Fitting a helical minibinder to a strand edge and a nonpolar helix

A site built from strands and a helix poses a mixed chemical problem. Exposed backbone groups need hydrogen bond partners if they are to give up water, while nonpolar side chains need a surface of matching shape. The target here, 2-C-methyl-D-erythritol 4-phosphate cytidylyltransferase from Bacillota, presented both features, with acidic residues nearby. The structures and effects described below came from a structural model and, though plausible, remain untested predictions.

The target sequence, possibly a single domain of the protein: MFVRAVKNNKGKKDTYFCSLVESYRDESGVPRHRVLINFGQVDKDAVPYLKAAFAKKKPRLVYDDE

The starting minibinder, 86 residues long: MNKKTKGRLAAILFFMALRAMGMFDRGLEMIRRAARRAGNMDLARAVERFKHSEQYRQADRVARRLSRDEAENIGRIAMQMVRAMQ

This is the structural model for those sequences.
């Protein structure tokens, strides 16, 4: 899961729409996304905090035990 | 300053961290009381608004899937956000 941030081009300057999203493959193997949490509109300085909160460690293939 | 936004996001992240560690209803109340003791009324109000939001249901669903390490990282970032409200 990861945070997606999309710049708000119509509203308040320096704001983003942020959500926590999950990538998965459906039954046919097609990659899809689902929104887990909609954080709504946030200011630009909040974006790094949200991304850091849900930042994932590397996969186990790089010998990082979780 | 975007204290209102940071308060809202910190409330969500704190809840998720505490929920993932098995501190259900007490977790939100603990955050609210701690915020009031520190004089951070923006965070205290944000916690109250969060309890009645769709984000509460979404955050609860995600928090149930978190590992301890993920919960600890989320709590660390929530603490940083609270410090940035000062």
């Amino acid at each position: 899961m990861f945070v997606r941030a999309v710049k708000n081009n119509k509203g308040k300057k320096d704001t983003y729409f942020c959500s926590l999203v999950e990538s998965y493959r459906d039954e046919s193997g097609v990659p899809r996304h689902r929104v887990l949490i909609n954080f709504g509109q946030v200011d630009k300085d909040a974006v790094p905090y949200l991304k850091a909160a849900f930042a994932k460690k590397k996969p186990r293939l790089v010998y990082d035990d979780e | 300053m975007n204290k209102k936004t940071k308060g809202r996001l910190a409330a969500i992240l704190f809840f998720m961290a505490l929920r993932a560690m098995g501190m259900f209803d007490r977790g939100l109340e603990m955050i609210r009381r701690a915020a009031r003791r520190a004089g951070n009324m923006d965070l205290a109000r944000a916690v109250e608004r969060f309890k009645h939001s769709e984000q509460y249901r979404q955050a609860d669903r995600v928090a149930r899937r978190l590992s301890r390490d993920e919960a600890e990282n989320i709590g660390r970032i929530a603490m940083q956000m609270v410090r940035a409200m000062q």

The binder's helix 4 lay against the target's strands around Ile37 and Asn38, and its helix 5 met the target helix bearing Tyr49, Ala53 and Phe54. Its helix 1 spanned both regions. Each round made one or more swaps in the parent, the best design up to that point, and was judged against it.

Round 1 put tryptophan in place of both Arg65 and Ile74, and was predicted to destabilize the complex severely. In the parent, Arg65 formed a salt bridge with target Glu22, and Ile74 rested against target Ala53 and Phe54. The variant could not be placed reliably on the target. The large indole rings may have been hard to accommodate, but neither could be blamed individually.

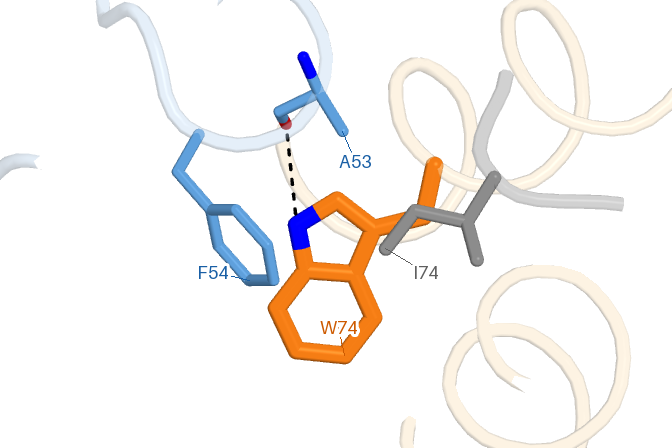
Tryptophan in place of Ile74 near target Ala53 and Phe54, with the old side chain gray, the new one orange and target residues blue. Only one of the repeated predictions is pictured each time, with dashes for its possible hydrogen bonds; only those that persist from model to model count as bonds in the text.

In round 2, methionine in place of Ala59 was predicted to destabilize the complex. Either side chain only grazed target Ile37, but binder Gln55 lost its hydrogen bond to the backbone of target Asn38. The extra bulk probably disturbed the seating of helix 4 along the strand.

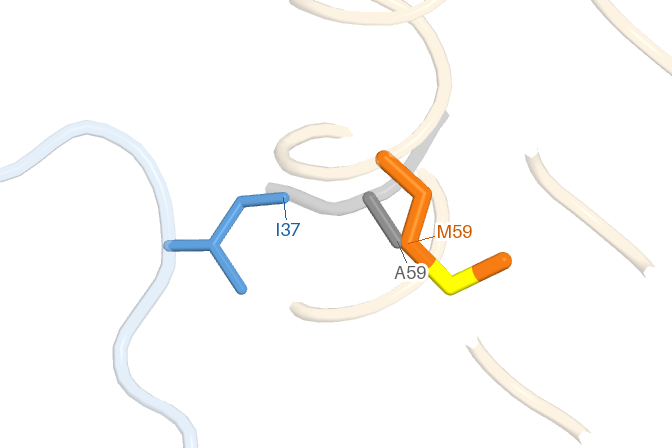
Methionine in place of Ala59, beside target Ile37.

Round 3 combined isoleucine in place of Met16 with lysine in place of Arg65, and predicted stability fell. Met16 had reached target Ile37 and Phe54, whereas the shorter, branched isoleucine reached only Ile37. Lysine kept the salt bridge to target Glu22 and also lay against target Met1 and Leu36. Elsewhere, binder Gln58 lost its hydrogen bond to the target backbone. This round alone could not apportion the cost.

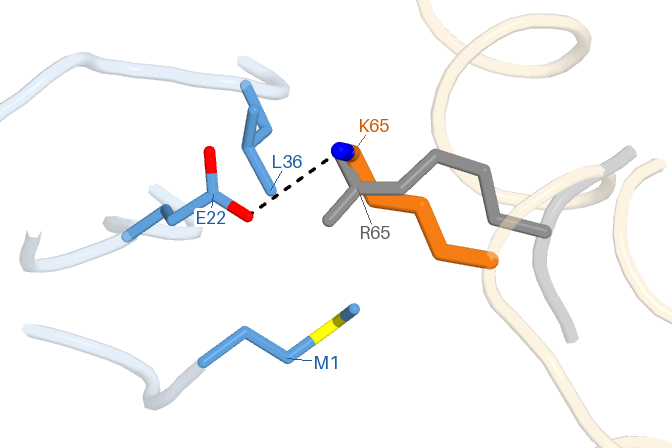
Lysine in place of Arg65, with target Met1, Glu22 and Leu36.

Lysine in place of Ile12, in round 4, was expected to destabilize the complex. It still touched target Phe39, but binder Thr5 parted from target Val42, and binder Arg8 lost its hydrogen bonds to the backbone of target Phe39 and Gln41. A charge is costly to shield from water, and placing one here may have shifted helix 1.

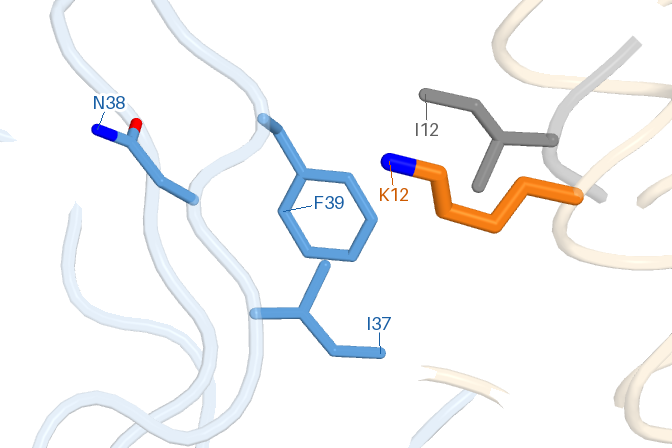
Lysine in place of Ile12, near target Ile37, Asn38 and Phe39.

Round 5 introduced glutamate in place of Asp69 and arginine in place of Gln80, leaving predicted stability about the same. The longer acid made fuller contact with target Lys57, while arginine largely gave up the glutamine's contact with target Tyr49. These helix 5 changes either offset each other or mattered little.

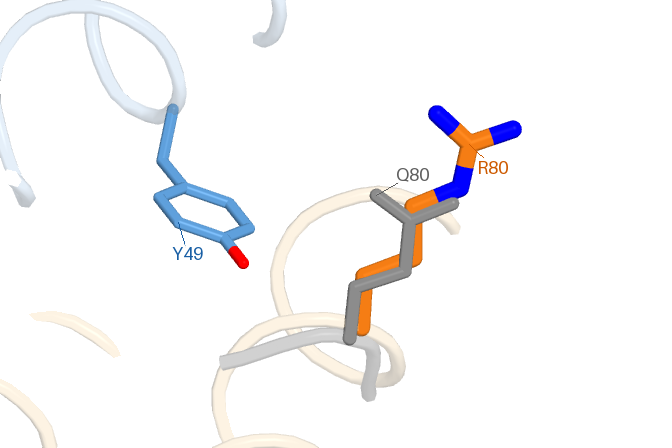
Arginine in place of Gln80, beside target Tyr49.

In round 6, lysine in place of Arg65, now alone, was predicted neither to stabilize nor to destabilize the complex. This time lysine held no lasting target contact, while binder Met1 settled against target Asp45. The salt bridge to target Glu22 thus looked dispensable, and the swap at Met16 became the likelier cause of the loss in round 3.

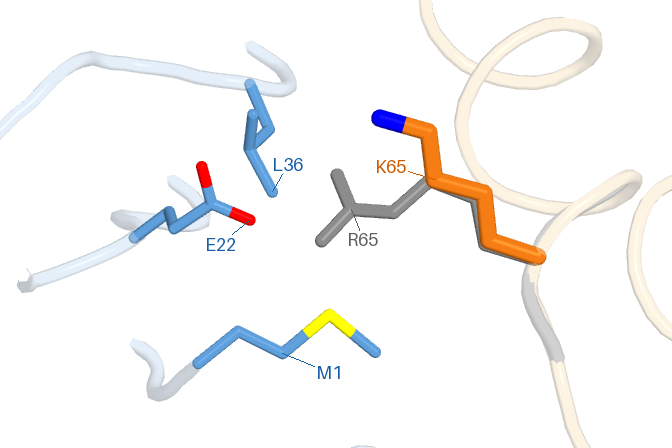
Lysine in place of Arg65, near target Met1, Glu22 and Leu36.

Lysine in place of Arg8 and arginine in place of Gln58 made up round 7, and together were predicted to destabilize the complex. Lysine lost the hydrogen bonds that arginine's broad guanidinium group had offered the backbone of target Phe39 and Gln41. Arg58 merely brushed target Leu36 and Ile37, where glutamine had packed against Ile37 and bonded to the Asn38 backbone. Either loss could have been responsible.

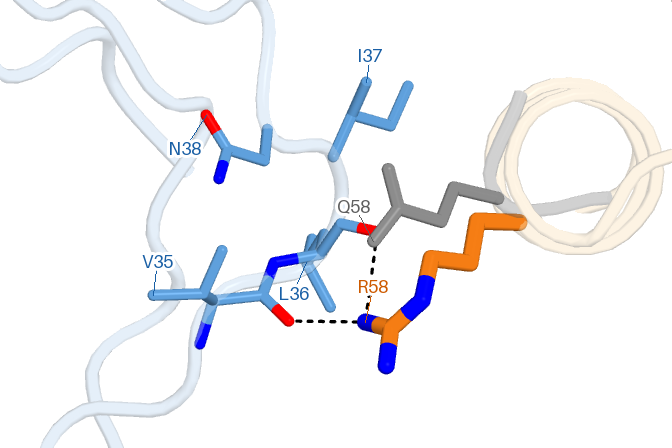
Arginine in place of Gln58, along target Val35 through Asn38.

Round 8, with arginine in place of Lys6 and phenylalanine in place of Met81, made little difference to computed stability. Position 6 lost its salt bridge to target Asp45. The new ring kept the methionine's contact with target Tyr49 and added Ala46, but binder Leu13 slipped off target Ala53. Gains and losses may have balanced.

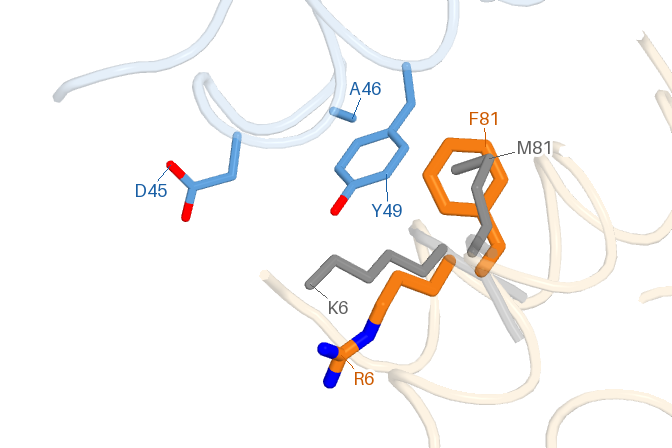
Phenylalanine in place of Met81 and arginine in place of Lys6, with target Asp45, Ala46 and Tyr49.

With valine in place of Asn2 in round 9, the modelled complex was about as stable as before. The asparagine, in the binder's opening loop, had touched and hydrogen bonded to target Asp43, while valine found no regular partner. That bond was probably worth little, as is common where water can substitute.

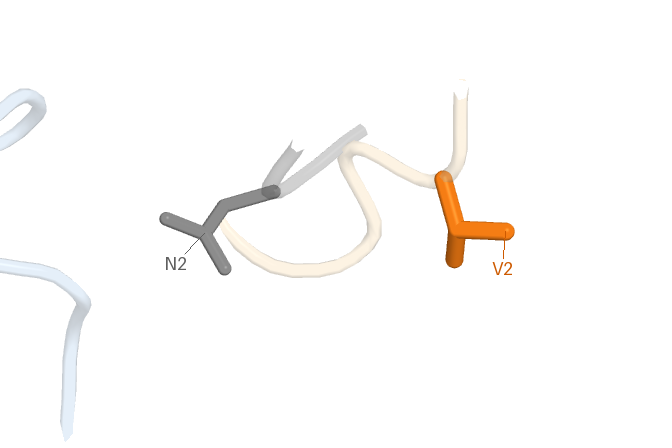
Valine in place of Asn2, with the old binder overlaid on the new pose and no target residue near enough to draw.

Round 10 put glutamate in place of Arg65, with no appreciable change in predicted stability. The salt bridge to target Glu22 disappeared, and no contact replaced it. Tolerance of a full charge reversal strengthened the inference that this pairing contributed little.

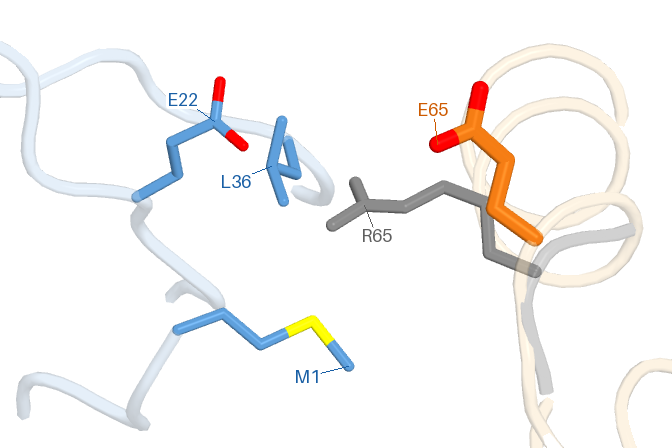
Glutamate in place of Arg65, with target Met1, Glu22 and Leu36.

Isoleucine in place of Thr5 and valine in place of Asn73, in round 11, were predicted to be roughly neutral. Isoleucine lay against target Val42 as threonine had. Valine gave up the asparagine's hydrogen bonds to the backbone of target Ala52 and Ala53, but its nonpolar contact with Ala53 may have compensated.

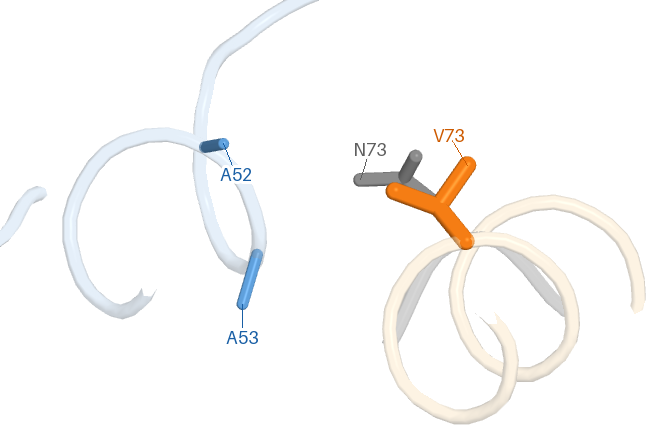
Valine in place of Asn73, beside target Ala52 and Ala53.

In round 12, alanine in place of Leu13 was predicted to destabilize the complex. Leucine had covered target Ala53 and Phe54, and a lone methyl group reached neither. The swap probably left a gap in the nonpolar center of the interface.

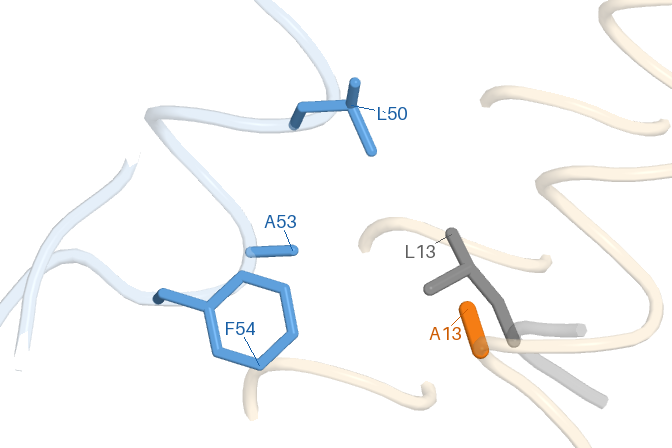
Alanine in place of Leu13, facing target Leu50, Ala53 and Phe54.

Round 13 paired phenylalanine in place of Gln55 with isoleucine in place of Ala59, and the prediction was a less stable complex. Both new side chains only skimmed the target strand. Phenylalanine could not reproduce the amide's hydrogen bond to the backbone of target Asn38, and binder Gln58 lost its bond there too, so polar contacts were surrendered for little packing.

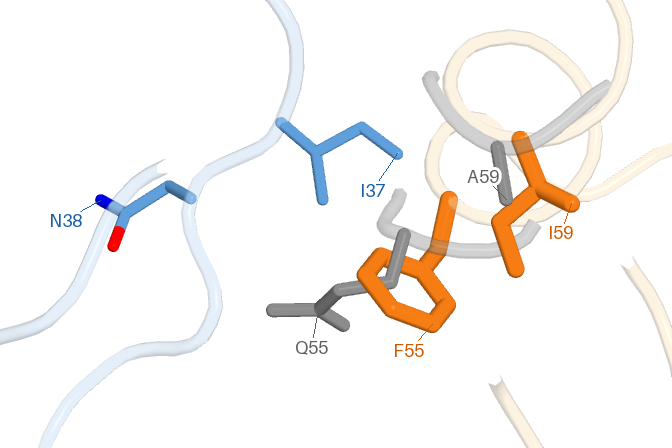
Phenylalanine in place of Gln55 and isoleucine in place of Ala59, near target Ile37 and Asn38.

Tryptophan in place of Ile12, in round 14, destabilized the modelled complex. It reached target Ile37 as well as Phe39, but binder Arg8 lost its hydrogen bond to target Gln41, and binder Gln55 and Gln58 lost theirs to target Asn38. The ring may have propped the helices away from the strand.

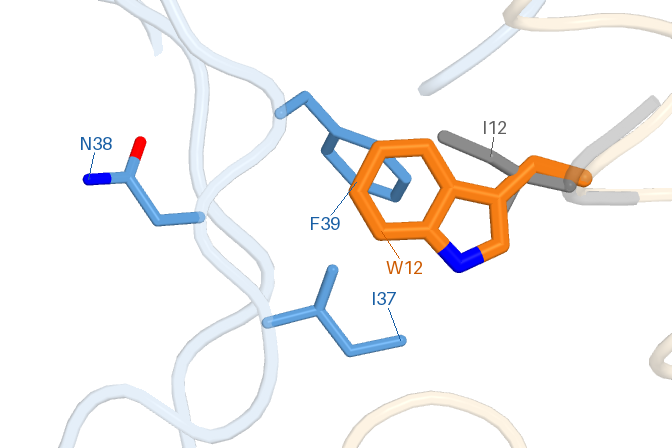
Tryptophan in place of Ile12, with target Ile37, Asn38 and Phe39.

Round 15 put leucine in place of both Ala59 and Ile74, a pair predicted to destabilize the complex. Leu74 kept the contacts with target Ala53 and Phe54, and Leu59 pressed against target Ile37. However, binder Ile12 left target Phe39, and binder Gln55 and Gln58 again lost their bonds to the target backbone. The resemblance to round 2 suggested crowding at position 59, though Leu74 might have contributed.

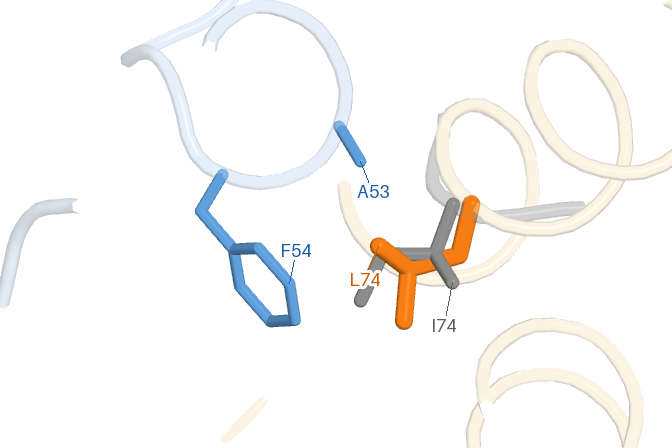
Leucine in place of Ile74, beside target Ala53 and Phe54.

In round 16, methionine in place of Lys6 was predicted to stabilize the complex greatly. The salt bridge to target Asp45 gave way to packing against target Ala46 and Tyr49, and binder Met1 gained a backbone hydrogen bond to Asp45. Flexible and uncharged, methionine can mold itself to a methyl group and an aromatic ring, and covering these probably repaid more than the ion pair had. This variant replaced the starting design as the parent.

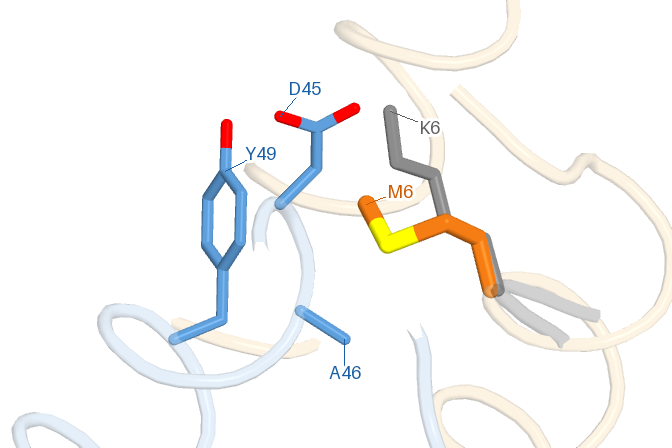
Methionine in place of Lys6, with target Asp45, Ala46 and Tyr49.

Round 17 added methionine in place of Thr5 and threonine in place of Arg8, which together lowered predicted stability. Met5 extended its contacts beyond target Val42 to Asp43 and Ala46. The short threonine, however, lost the arginine's hold on the strand backbone, and binder Met1 lost its bond to target Asp45. These losses apparently outweighed the added packing, and the parent was retained.

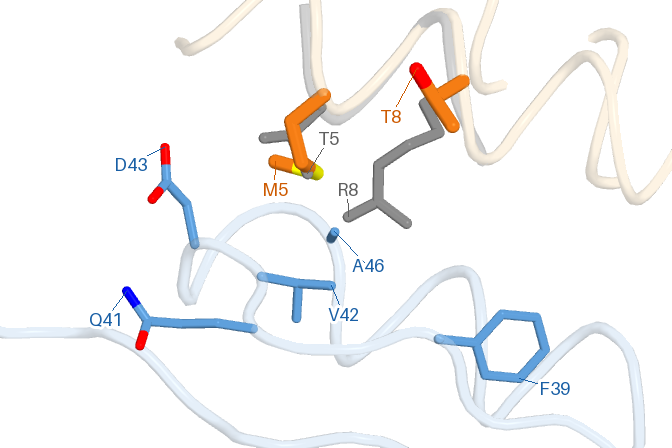
Methionine in place of Thr5 and threonine in place of Arg8, with target Phe39, Gln41, Val42, Asp43 and Ala46.

Proline in place of the binder's Met1 and glycine in place of its Phe24, in round 18, were predicted to stabilize the complex. Proline only grazed target Asp45 and lacked the earlier backbone hydrogen bond, while loop position 24 had no lasting target contact before or after. The contacts did not explain the gain, and neither swap could be credited alone. Both were kept.

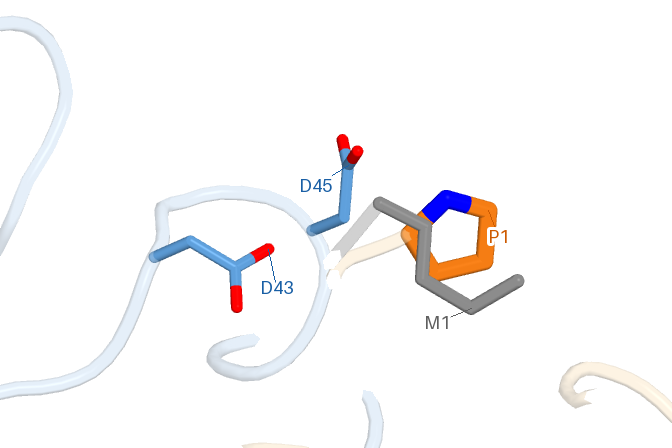
Proline in place of binder Met1, near target Asp43 and Asp45.

The best design overall therefore carried Pro1, Met6 and Gly24. Its interface was modelled with confidence, and its complex was predicted to be far more stable than that of the starting design.

Its sequence: PNKKTMGRLAAILFFMALRAMGMGDRGLEMIRRAARRAGNMDLARAVERFKHSEQYRQADRVARRLSRDEAENIGRIAMQMVRAMQ

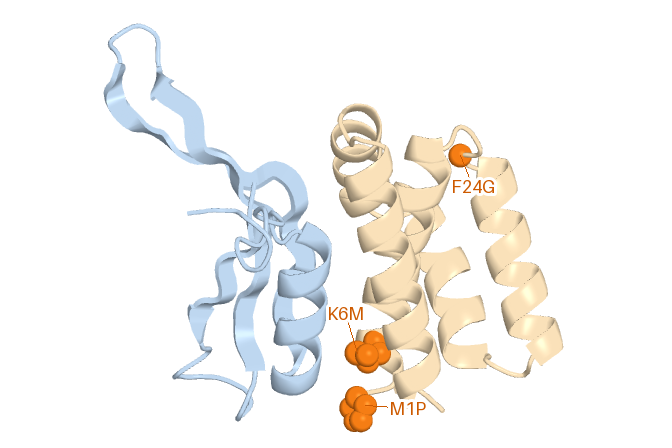
The whole final complex, with the target pale blue, the binder pale orange and side chains that differ from the start as orange spheres.

The predictions favored a binder that covered the target's nonpolar surface while preserving hydrogen bonds to its strand edge. On helix 1, that meant methionine at 6 against target Ala46 and Tyr49, isoleucine at 12, leucine at 13 and probably methionine at 16. Binder Leu9, Val62, Ile74, Ile77 and Met81 extended the nonpolar face, although none was varied alone. The target backbone was best served by arginine at binder position 8 and glutamines at 55 and 58, with a small alanine at 59. Polar contacts from binder positions 2, 65 and 73 appeared replaceable. The predictions disfavored charge or great bulk at 12, truncation at 13, larger residues at 59, paired tryptophans at 65 and 74, and extra packing bought at the expense of hydrogen bonds to the strand.